The surface we're looking at is a mostly helical patch, bordered by a loop, on adenosylmethionine-8-amino-7-oxononanoate aminotransferase. The binder covering it was a nanobody, and both chains are numbered sequentially, without an antibody numbering scheme.

The target sequence: MGKSCVVSQIDETDRRLIAAIQKAGRATNAELGAMAGVSPSSCHRRIARLEAIGVIQGYAGVIDRRAVGLAATVFVEITLSTQADDVLDAFEREVARIPEVLECHLMAGTADFLLKVVAADTDDFARIHRANLARLPGVAQMQSSFALRSVRESLAVPL

The starting nanobody: QVQLVESGGGSVQAGGSLRLSCAASGNLRRLFLMGWFRQGPGKEREGVASIDVDNGDAYYTDSVKGRFTISQDNAKNTIYLQMNSLKPEDTAMYFCAGFFDTDDDYYYRDINKYWGRGTQVTVSS

Here is the predicted structure of the unmutated complex.
Amino acid sequence: MGKSCVVSQIDETDRRLIAAIQKAGRATNAELGAMAGVSPSSCHRRIARLEAIGVIQGYAGVIDRRAVGLAATVFVEITLSTQADDVLDAFEREVARIPEVLECHLMAGTADFLLKVVAADTDDFARIHRANLARLPGVAQMQSSFALRSVRESLAVPL
Amino acid sequence: QVQLVESGGGSVQAGGSLRLSCAASGNLRRLFLMGWFRQGPGKEREGVASIDVDNGDAYYTDSVKGRFTISQDNAKNTIYLQMNSLKPEDTAMYFCAGFFDTDDDYYYRDINKYWGRGTQVTVSS
Repeated sequence: MGKSCVVSQIDETDRRLIAAIQKAGRATNAELGAMAGVSPSSCHRRIARLEAIGVIQGYAGVIDRRAVGLAATVFVEITLSTQADDVLDAFEREVARIPEVLECHLMAGTADFLLKVVAADTDDFARIHRANLARLPGVAQMQSSFALRSVRESLAVPL
Repeated sequence: QVQLVESGGGSVQAGGSLRLSCAASGNLRRLFLMGWFRQGPGKEREGVASIDVDNGDAYYTDSVKGRFTISQDNAKNTIYLQMNSLKPEDTAMYFCAGFFDTDDDYYYRDINKYWGRGTQVTVSS
């Protein structure tokens, strides 16, 4: 019987490699292997497997948004006019096309979706709101909350 | 040079079955893992199933567990994906991938792998 789920397919060494990868984006297999207690070839083979089963989804640079002029973070709660599957699907397709929307979550509760939107400032957000967000299919209500300060943002998952 | 050629894609109704094949050719000396990835409409490419070609260990993503079976024929350098109980959400372009050992000291994100051109699987309700 082959392995039956992703969580059971990773061992403690894999967990150490994943932790190291999240901290060492430019490391070699030799460097990662040293951090995780395995040879470079074992590191290479383990990483390939972790990619093949979807544990590692990709690799990206982490950018300071203020340094590139995107100083505002706005959380937008959206309520749709209906919960019909075709309306949900249409909304999800269209929101995925808006580059300023960094996150979009289907919510349990009063709002249907929660968006994380980045903008240069309040005027820029007003433009994004009018041009893109207000035009999303099925939107009945939107409520925007500006983040005063980002206290912690982490791409790393705890292991 | 390494080539991976997928076959067996097509259209089927929900609940049906398909069997994909991927034949590897070229210099396969360092090949250690083969697998299947898929990319649905508007989605990122995701892993589906893989097999360690040395020891036969098979790995599956949760969404296909119990429905898909990966196997290999080492004499033909070919892997198969038996896909049963197909659902519309399995609709995707399916890609074969081969993973190769390299020299010991390179960046981890520079995984030595090759891709096929893909074969389309469409599951209608």

At the outset, the binder's CDR3 ran along target residues Gly25 to Ala30 and reached the helix carrying His44, Arg45 and Ala48, where CDR1 and CDR2 joined it. Each step made substitutions in the best binder so far, which I'll call the template. Every structure and verdict here was computed, and none has experimental support.

## Step 1: p.Phe32Tyr

We began in CDR1, where Phe32 rested against the target's His44, Arg45 and Ala48. The call for p.Phe32Tyr was that predicted binding went sharply down. No reliable pose emerged, so I can only suggest that the added hydroxyl was awkward to accommodate. The template stayed.

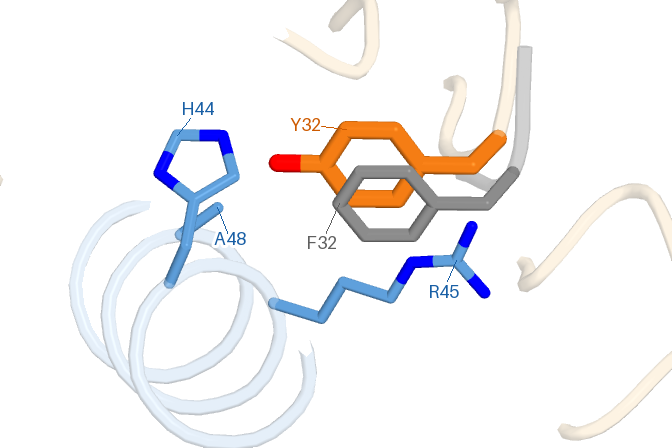
Here is p.Phe32Tyr by target His44, Arg45 and Ala48, with the old side chain gray, the new one orange and target residues blue. Only one of the repeated predictions is pictured each time, with dashes for its possible hydrogen bonds; the discussion ignores those that don't recur across predictions.

## Step 2: p.Phe99Tyr

In CDR3, Phe99 lay on the target's Ala48 and Ala52. The substitution p.Phe99Tyr was worth a look, because it improved predicted binding, and it entered the template. Tyrosine covered the same alanines, whose small side chains let a ring lie close to the helix. The contacts didn't explain the gain.

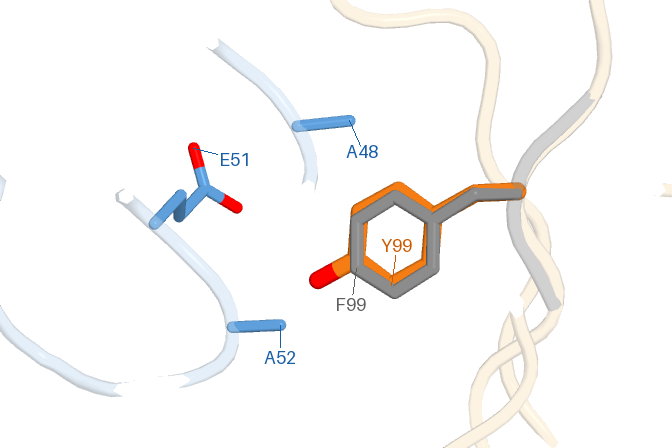
This is p.Phe99Tyr beside target Ala48, Glu51 and Ala52.

## Step 3: p.Tyr106Arg

Further along CDR3, Tyr106 hydrogen-bonded to the target's Asn29 through its backbone. The note on p.Tyr106Arg read: probably a better binder, by prediction. It was carried forward.

Arginine kept that bonding. Binder Asp105 eased off target Thr28, while the binder's Asp103 gained a backbone hydrogen bond to target Asn29, and its Asp104 paired with the main chain of Asn29 and Ala30. The benefit may have come from a better-seated loop.

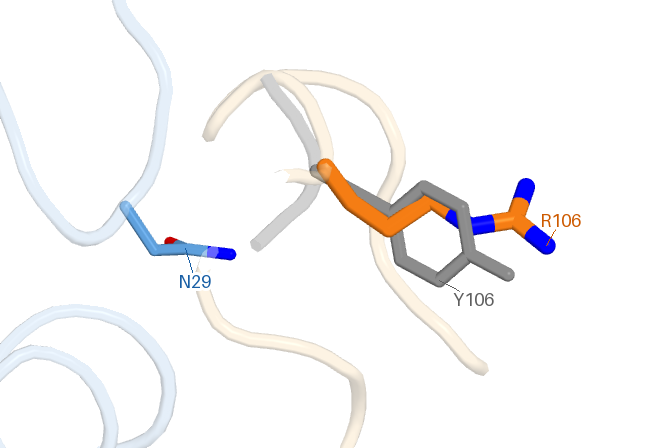
Here p.Tyr106Arg appears with target Asn29.

## Step 4: p.Ser50Asp + p.Tyr99His + p.Tyr107His

Ser50, in CDR2, only grazed the target's Ala52 and Ile53. Tyr99 covered target Ala48 and Ala52, and Tyr107 leaned on and hydrogen-bonded to target Arg26. Seemingly, this variant's predicted affinity was far lower than the template's, and it was dropped. There was no trustworthy pose. Charge or polarity near the hydrophobic helix face may have been costly, but no single substitution could be blamed.

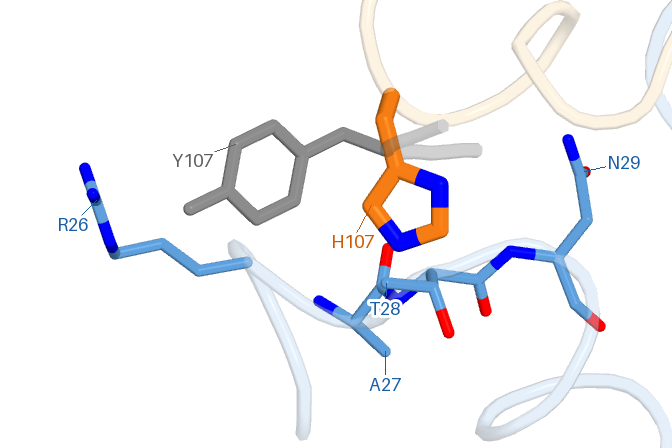
With the variant laid onto the earlier pose, p.Tyr107His is shown near target Arg26, Ala27, Thr28 and Asn29.

## Step 5: p.Asp101Thr + p.Thr102His + p.Tyr107Gln

In CDR3, Asp101 formed a salt bridge with target Arg45, Thr102 touched target His44, and Tyr107 engaged target Arg26. The call here was a steep fall in predicted binding, so the template held. The model couldn't place the binder with confidence. Threonine cannot make that salt bridge, a plausible cause, though the substitutions weren't separated.

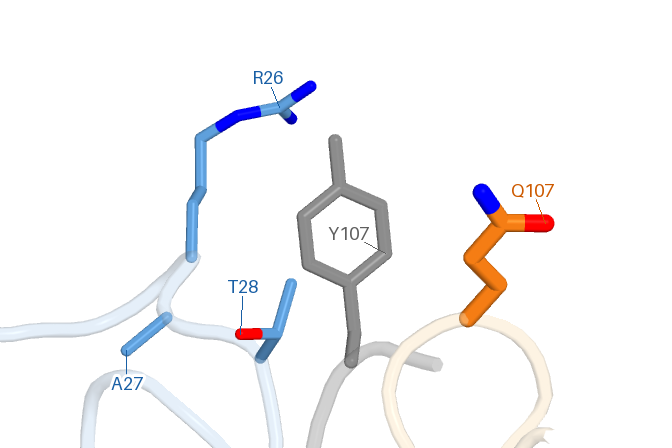
Overlaid on the earlier pose, p.Tyr107Gln sits by target Arg26, Ala27 and Thr28.

## Step 6: p.Asp105Gly

Asp105, also in CDR3, hardly reached the target's Thr28. This substitution deserved a look, because it severely impaired predicted binding, and it wasn't kept.

Glycine was just as remote. Binder Tyr107 and Tyr108 picked up packing on target Thr28 and Gly25, respectively, but binder Asp103 and Asp104 lost their backbone bonds to target Asn29. Glycine's flexibility probably loosened the loop, so a residue can matter while scarcely touching the target.

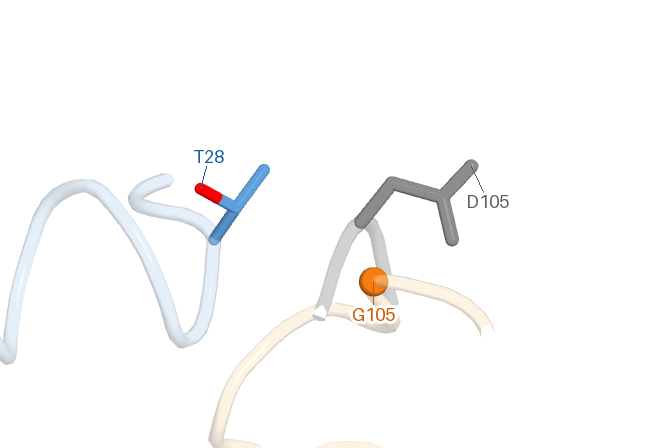
This view shows p.Asp105Gly and target Thr28.

## Step 7: p.Arg109Pro

CDR3's Arg109 hydrogen-bonded to the backbone of target Gly25 and packed against Gly25 and Tyr59, though it lay near the like-charged target Arg26. The prediction marked p.Arg109Pro as probably a much worse binder, and the template remained.

Proline touched target Ile47 instead. Binder Asp105 found new hydrogen bonds, but binder Asp103 and Asp104 lost theirs to the target's Asn29–Ala30 stretch. Losing arginine's reach while constraining the backbone likely displaced the loop.

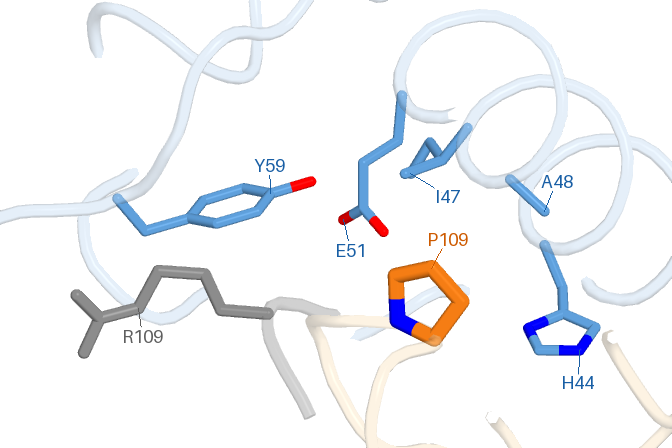
With the old binder laid onto the new pose, p.Arg109Pro appears among target His44, Ile47, Ala48, Glu51 and Tyr59.

## Step 8: p.Asp104Pro + p.Tyr107Asp + p.Tyr108Phe

In CDR3, Asp104 paired with the backbone of target Asn29 and Ala30 and touched Pro40, while Tyr107 engaged target Arg26. Tyr108 sat among target Ile21, Ala24, Ala27, Leu32 and Tyr59, bonding to the backbone of the first three. This variant's modelled affinity appeared higher than the template's, and all three substitutions went forward.

Pro104 preserved its predecessor's contacts, and Asp107 only brushed the target. Phe108 kept the Ala27 backbone bond and lost those to Ile21 and Ala24, while its packing extended to target Gly25, Arg26 and Ile47. Proline may have stiffened the loop, and aspartate may have suited the nearby target arginine, but the credit belonged to the set.

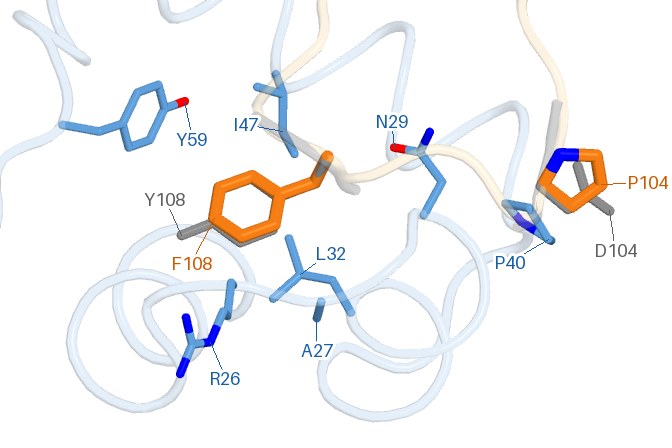
Here are p.Tyr108Phe and p.Asp104Pro with target Arg26, Ala27, Asn29, Leu32, Pro40, Ile47 and Tyr59.

## Step 9: p.Tyr59Gly

The binder's own Tyr59, in CDR2, lay against target Arg49 and Ile53. The call for p.Tyr59Gly was that predicted binding stayed about flat, leaving the template unchanged.

Glycine made little contact, and binder Asp54 lost its salt bridge to target Arg45. However, binder Val48 and Thr61 gained hydrogen bonds to the backbone of target Ala52 and Ile53, respectively, which perhaps compensated.

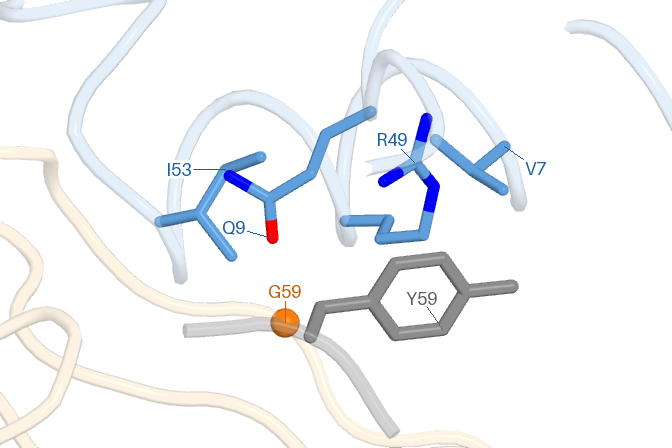
This is p.Tyr59Gly near target Val7, Gln9, Arg49 and Ile53.

## Step 10: p.Arg29Ser + p.Phe32Tyr + p.Tyr59Gly

Binder Arg29, in CDR1, had no lasting contact. Phe32 rested on target His44, Arg45 and Ala48, and binder Tyr59 on target Arg49 and Ile53. The combination was worth examining, because it barely moved predicted binding. It wasn't adopted.

Ser29 stayed clear, Tyr32 kept the ring's contacts, and Gly59 gave up the packing. Binder Asp101 gained a hydrogen bond to target His44, as binder Phe100 and Ile111 lost touch with it. The tolerance for Tyr32 may have depended on its companions.

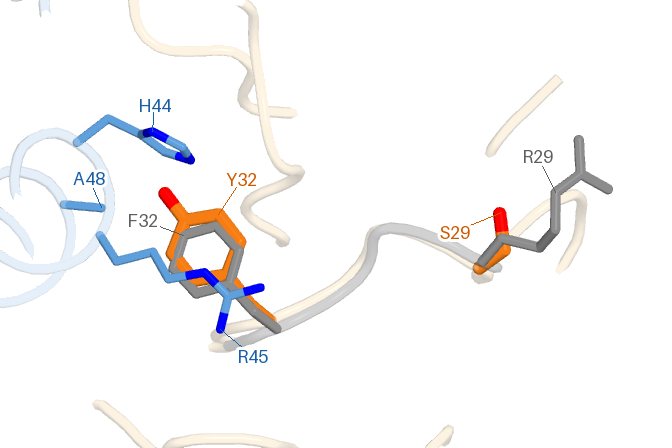
Here p.Phe32Tyr and p.Arg29Ser are drawn with target His44, Arg45 and Ala48.

## Step 11: p.Phe32Tyr

Now p.Phe32Tyr came alone, with Phe32 still on target His44, Arg45 and Ala48. Its computed label was "probably a worse binder", so phenylalanine stayed.

Tyrosine touched the same residues, but binder Tyr99 left target Ala52, and binder Ile111 left target His44 and Ile47. The hydroxyl seemed to disturb neighbouring packing, at a cost that varied with the surrounding sequence.

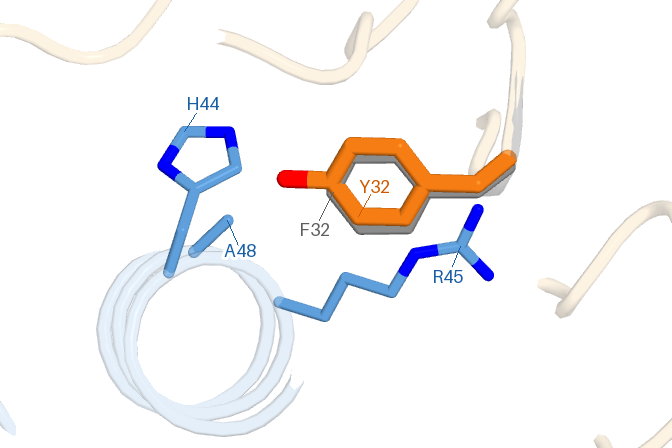
This shows p.Phe32Tyr against target His44, Arg45 and Ala48.

## Step 12: p.Arg109His

By now, binder Arg109 packed against target Arg26 and Tyr59. Seemingly, the p.Arg109His variant's predicted affinity was lower than the template's, and it was set aside. Histidine retained only the Tyr59 contact, and binder Ile111 lost target Ala48. As with proline, a shorter side chain apparently couldn't replace arginine's reach.

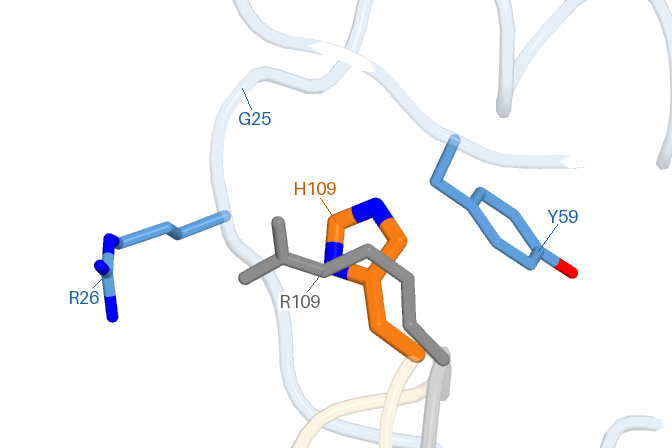
Here is p.Arg109His beside target Gly25, Arg26 and Tyr59.

## Step 13: p.Asp103Glu

Asp103, in CDR3, only skimmed the target's Asn29. The call for p.Asp103Glu was essentially level predicted binding, and aspartate remained. Glutamate was equally peripheral, so extra length with the same charge probably mattered little.

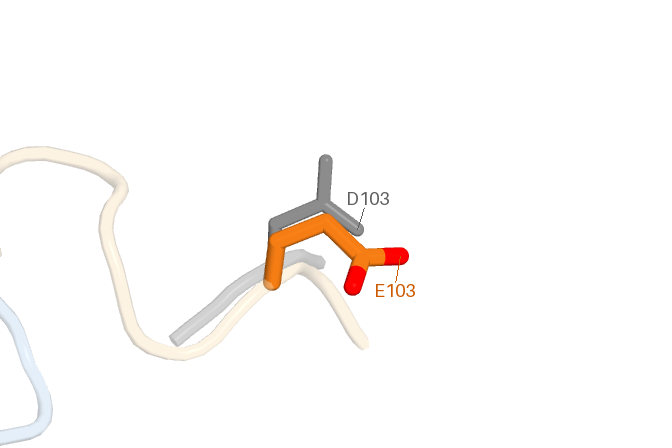
This view shows p.Asp103Glu, with no target residue close enough to draw.

## Step 14: p.Phe108Tyr

Binder Phe108 nestled among target Ile21, Gly25, Arg26, Ala27, Leu32, Ile47 and Tyr59. The reversal p.Phe108Tyr merited a look, because it left predicted binding about the same. The template kept phenylalanine.

Tyrosine held the Ala27 backbone bond and added a hydrogen bond to target Gly25's backbone, but no longer packed on Arg26 or Ile47. Either ring seemed to fit, suggesting that this position alone didn't drive the gain in step 8.

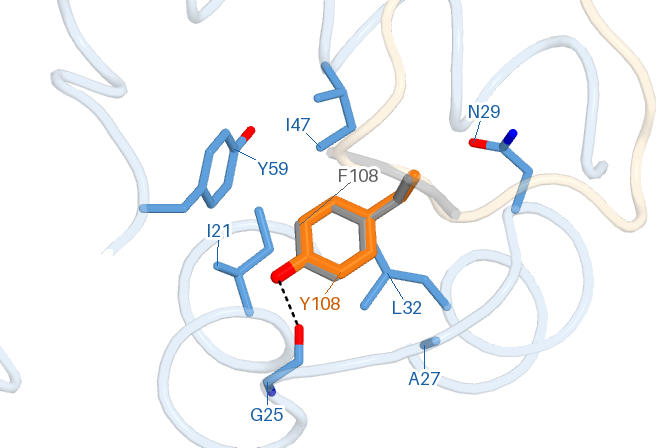
Here p.Phe108Tyr sits among target Ile21, Gly25, Ala27, Asn29, Leu32, Ile47 and Tyr59.

## Step 15: p.Asp107Phe

Binder Asp107 lightly touched target Arg26 through Asn29. By prediction, p.Asp107Phe was probably a far worse binder, and it was discarded. No dependable pose was found. Tyrosine had fitted here earlier, so bulk alone was an unlikely cause. Perhaps this version of the loop needed a polar or acidic residue.

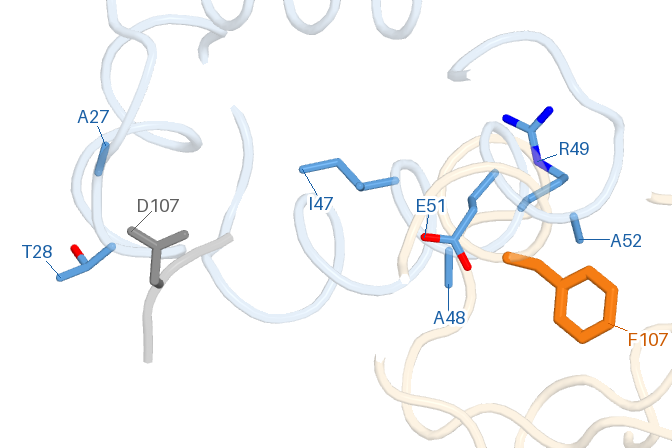
Laid onto the earlier pose, p.Asp107Phe is shown with target Ala27, Thr28, Ile47, Ala48, Arg49, Glu51 and Ala52.

## What this target wanted

The best design came from step 8 and carried p.Phe99Tyr + p.Asp104Pro + p.Tyr106Arg + p.Tyr107Asp + p.Tyr108Phe. It was predicted to bind far better than the start, with moderate confidence in its interface.

Its sequence: QVQLVESGGGSVQAGGSLRLSCAASGNLRRLFLMGWFRQGPGKEREGVASIDVDNGDAYYTDSVKGRFTISQDNAKNTIYLQMNSLKPEDTAMYFCAGYFDTDPDRDFRDINKYWGRGTQVTVSS

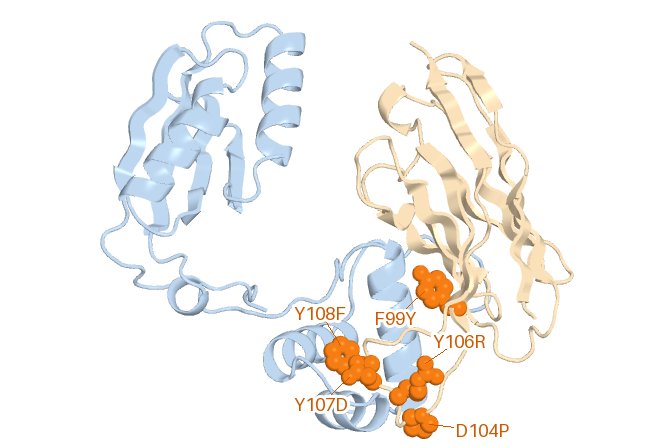
This is the whole final complex, with the target pale blue, the binder pale orange and the changed side chains as orange spheres.

The predictions favored a CDR3 whose backbone, at Pro104, Arg106 and Phe108, paired with the target's Ala27, Asn29 and Ala30. They favored an aromatic ring at binder position 108, in the hydrophobic pocket around target Ile21 and Leu32, and a long arginine at 109. Against the helix, they preferred binder Phe32 and Tyr99, with Ile111 packing alongside. The best model also kept salt bridges from binder Asp54 and Asp101 to target Arg45, and from binder Lys113 to target Glu51, though none was tested in isolation.

Binder positions 59 and 103 looked forgiving. The things to avoid, as far as the predictions went, were glycine at 105, proline or histidine at 109, phenylalanine at 107, and tyrosine introduced alone at 32.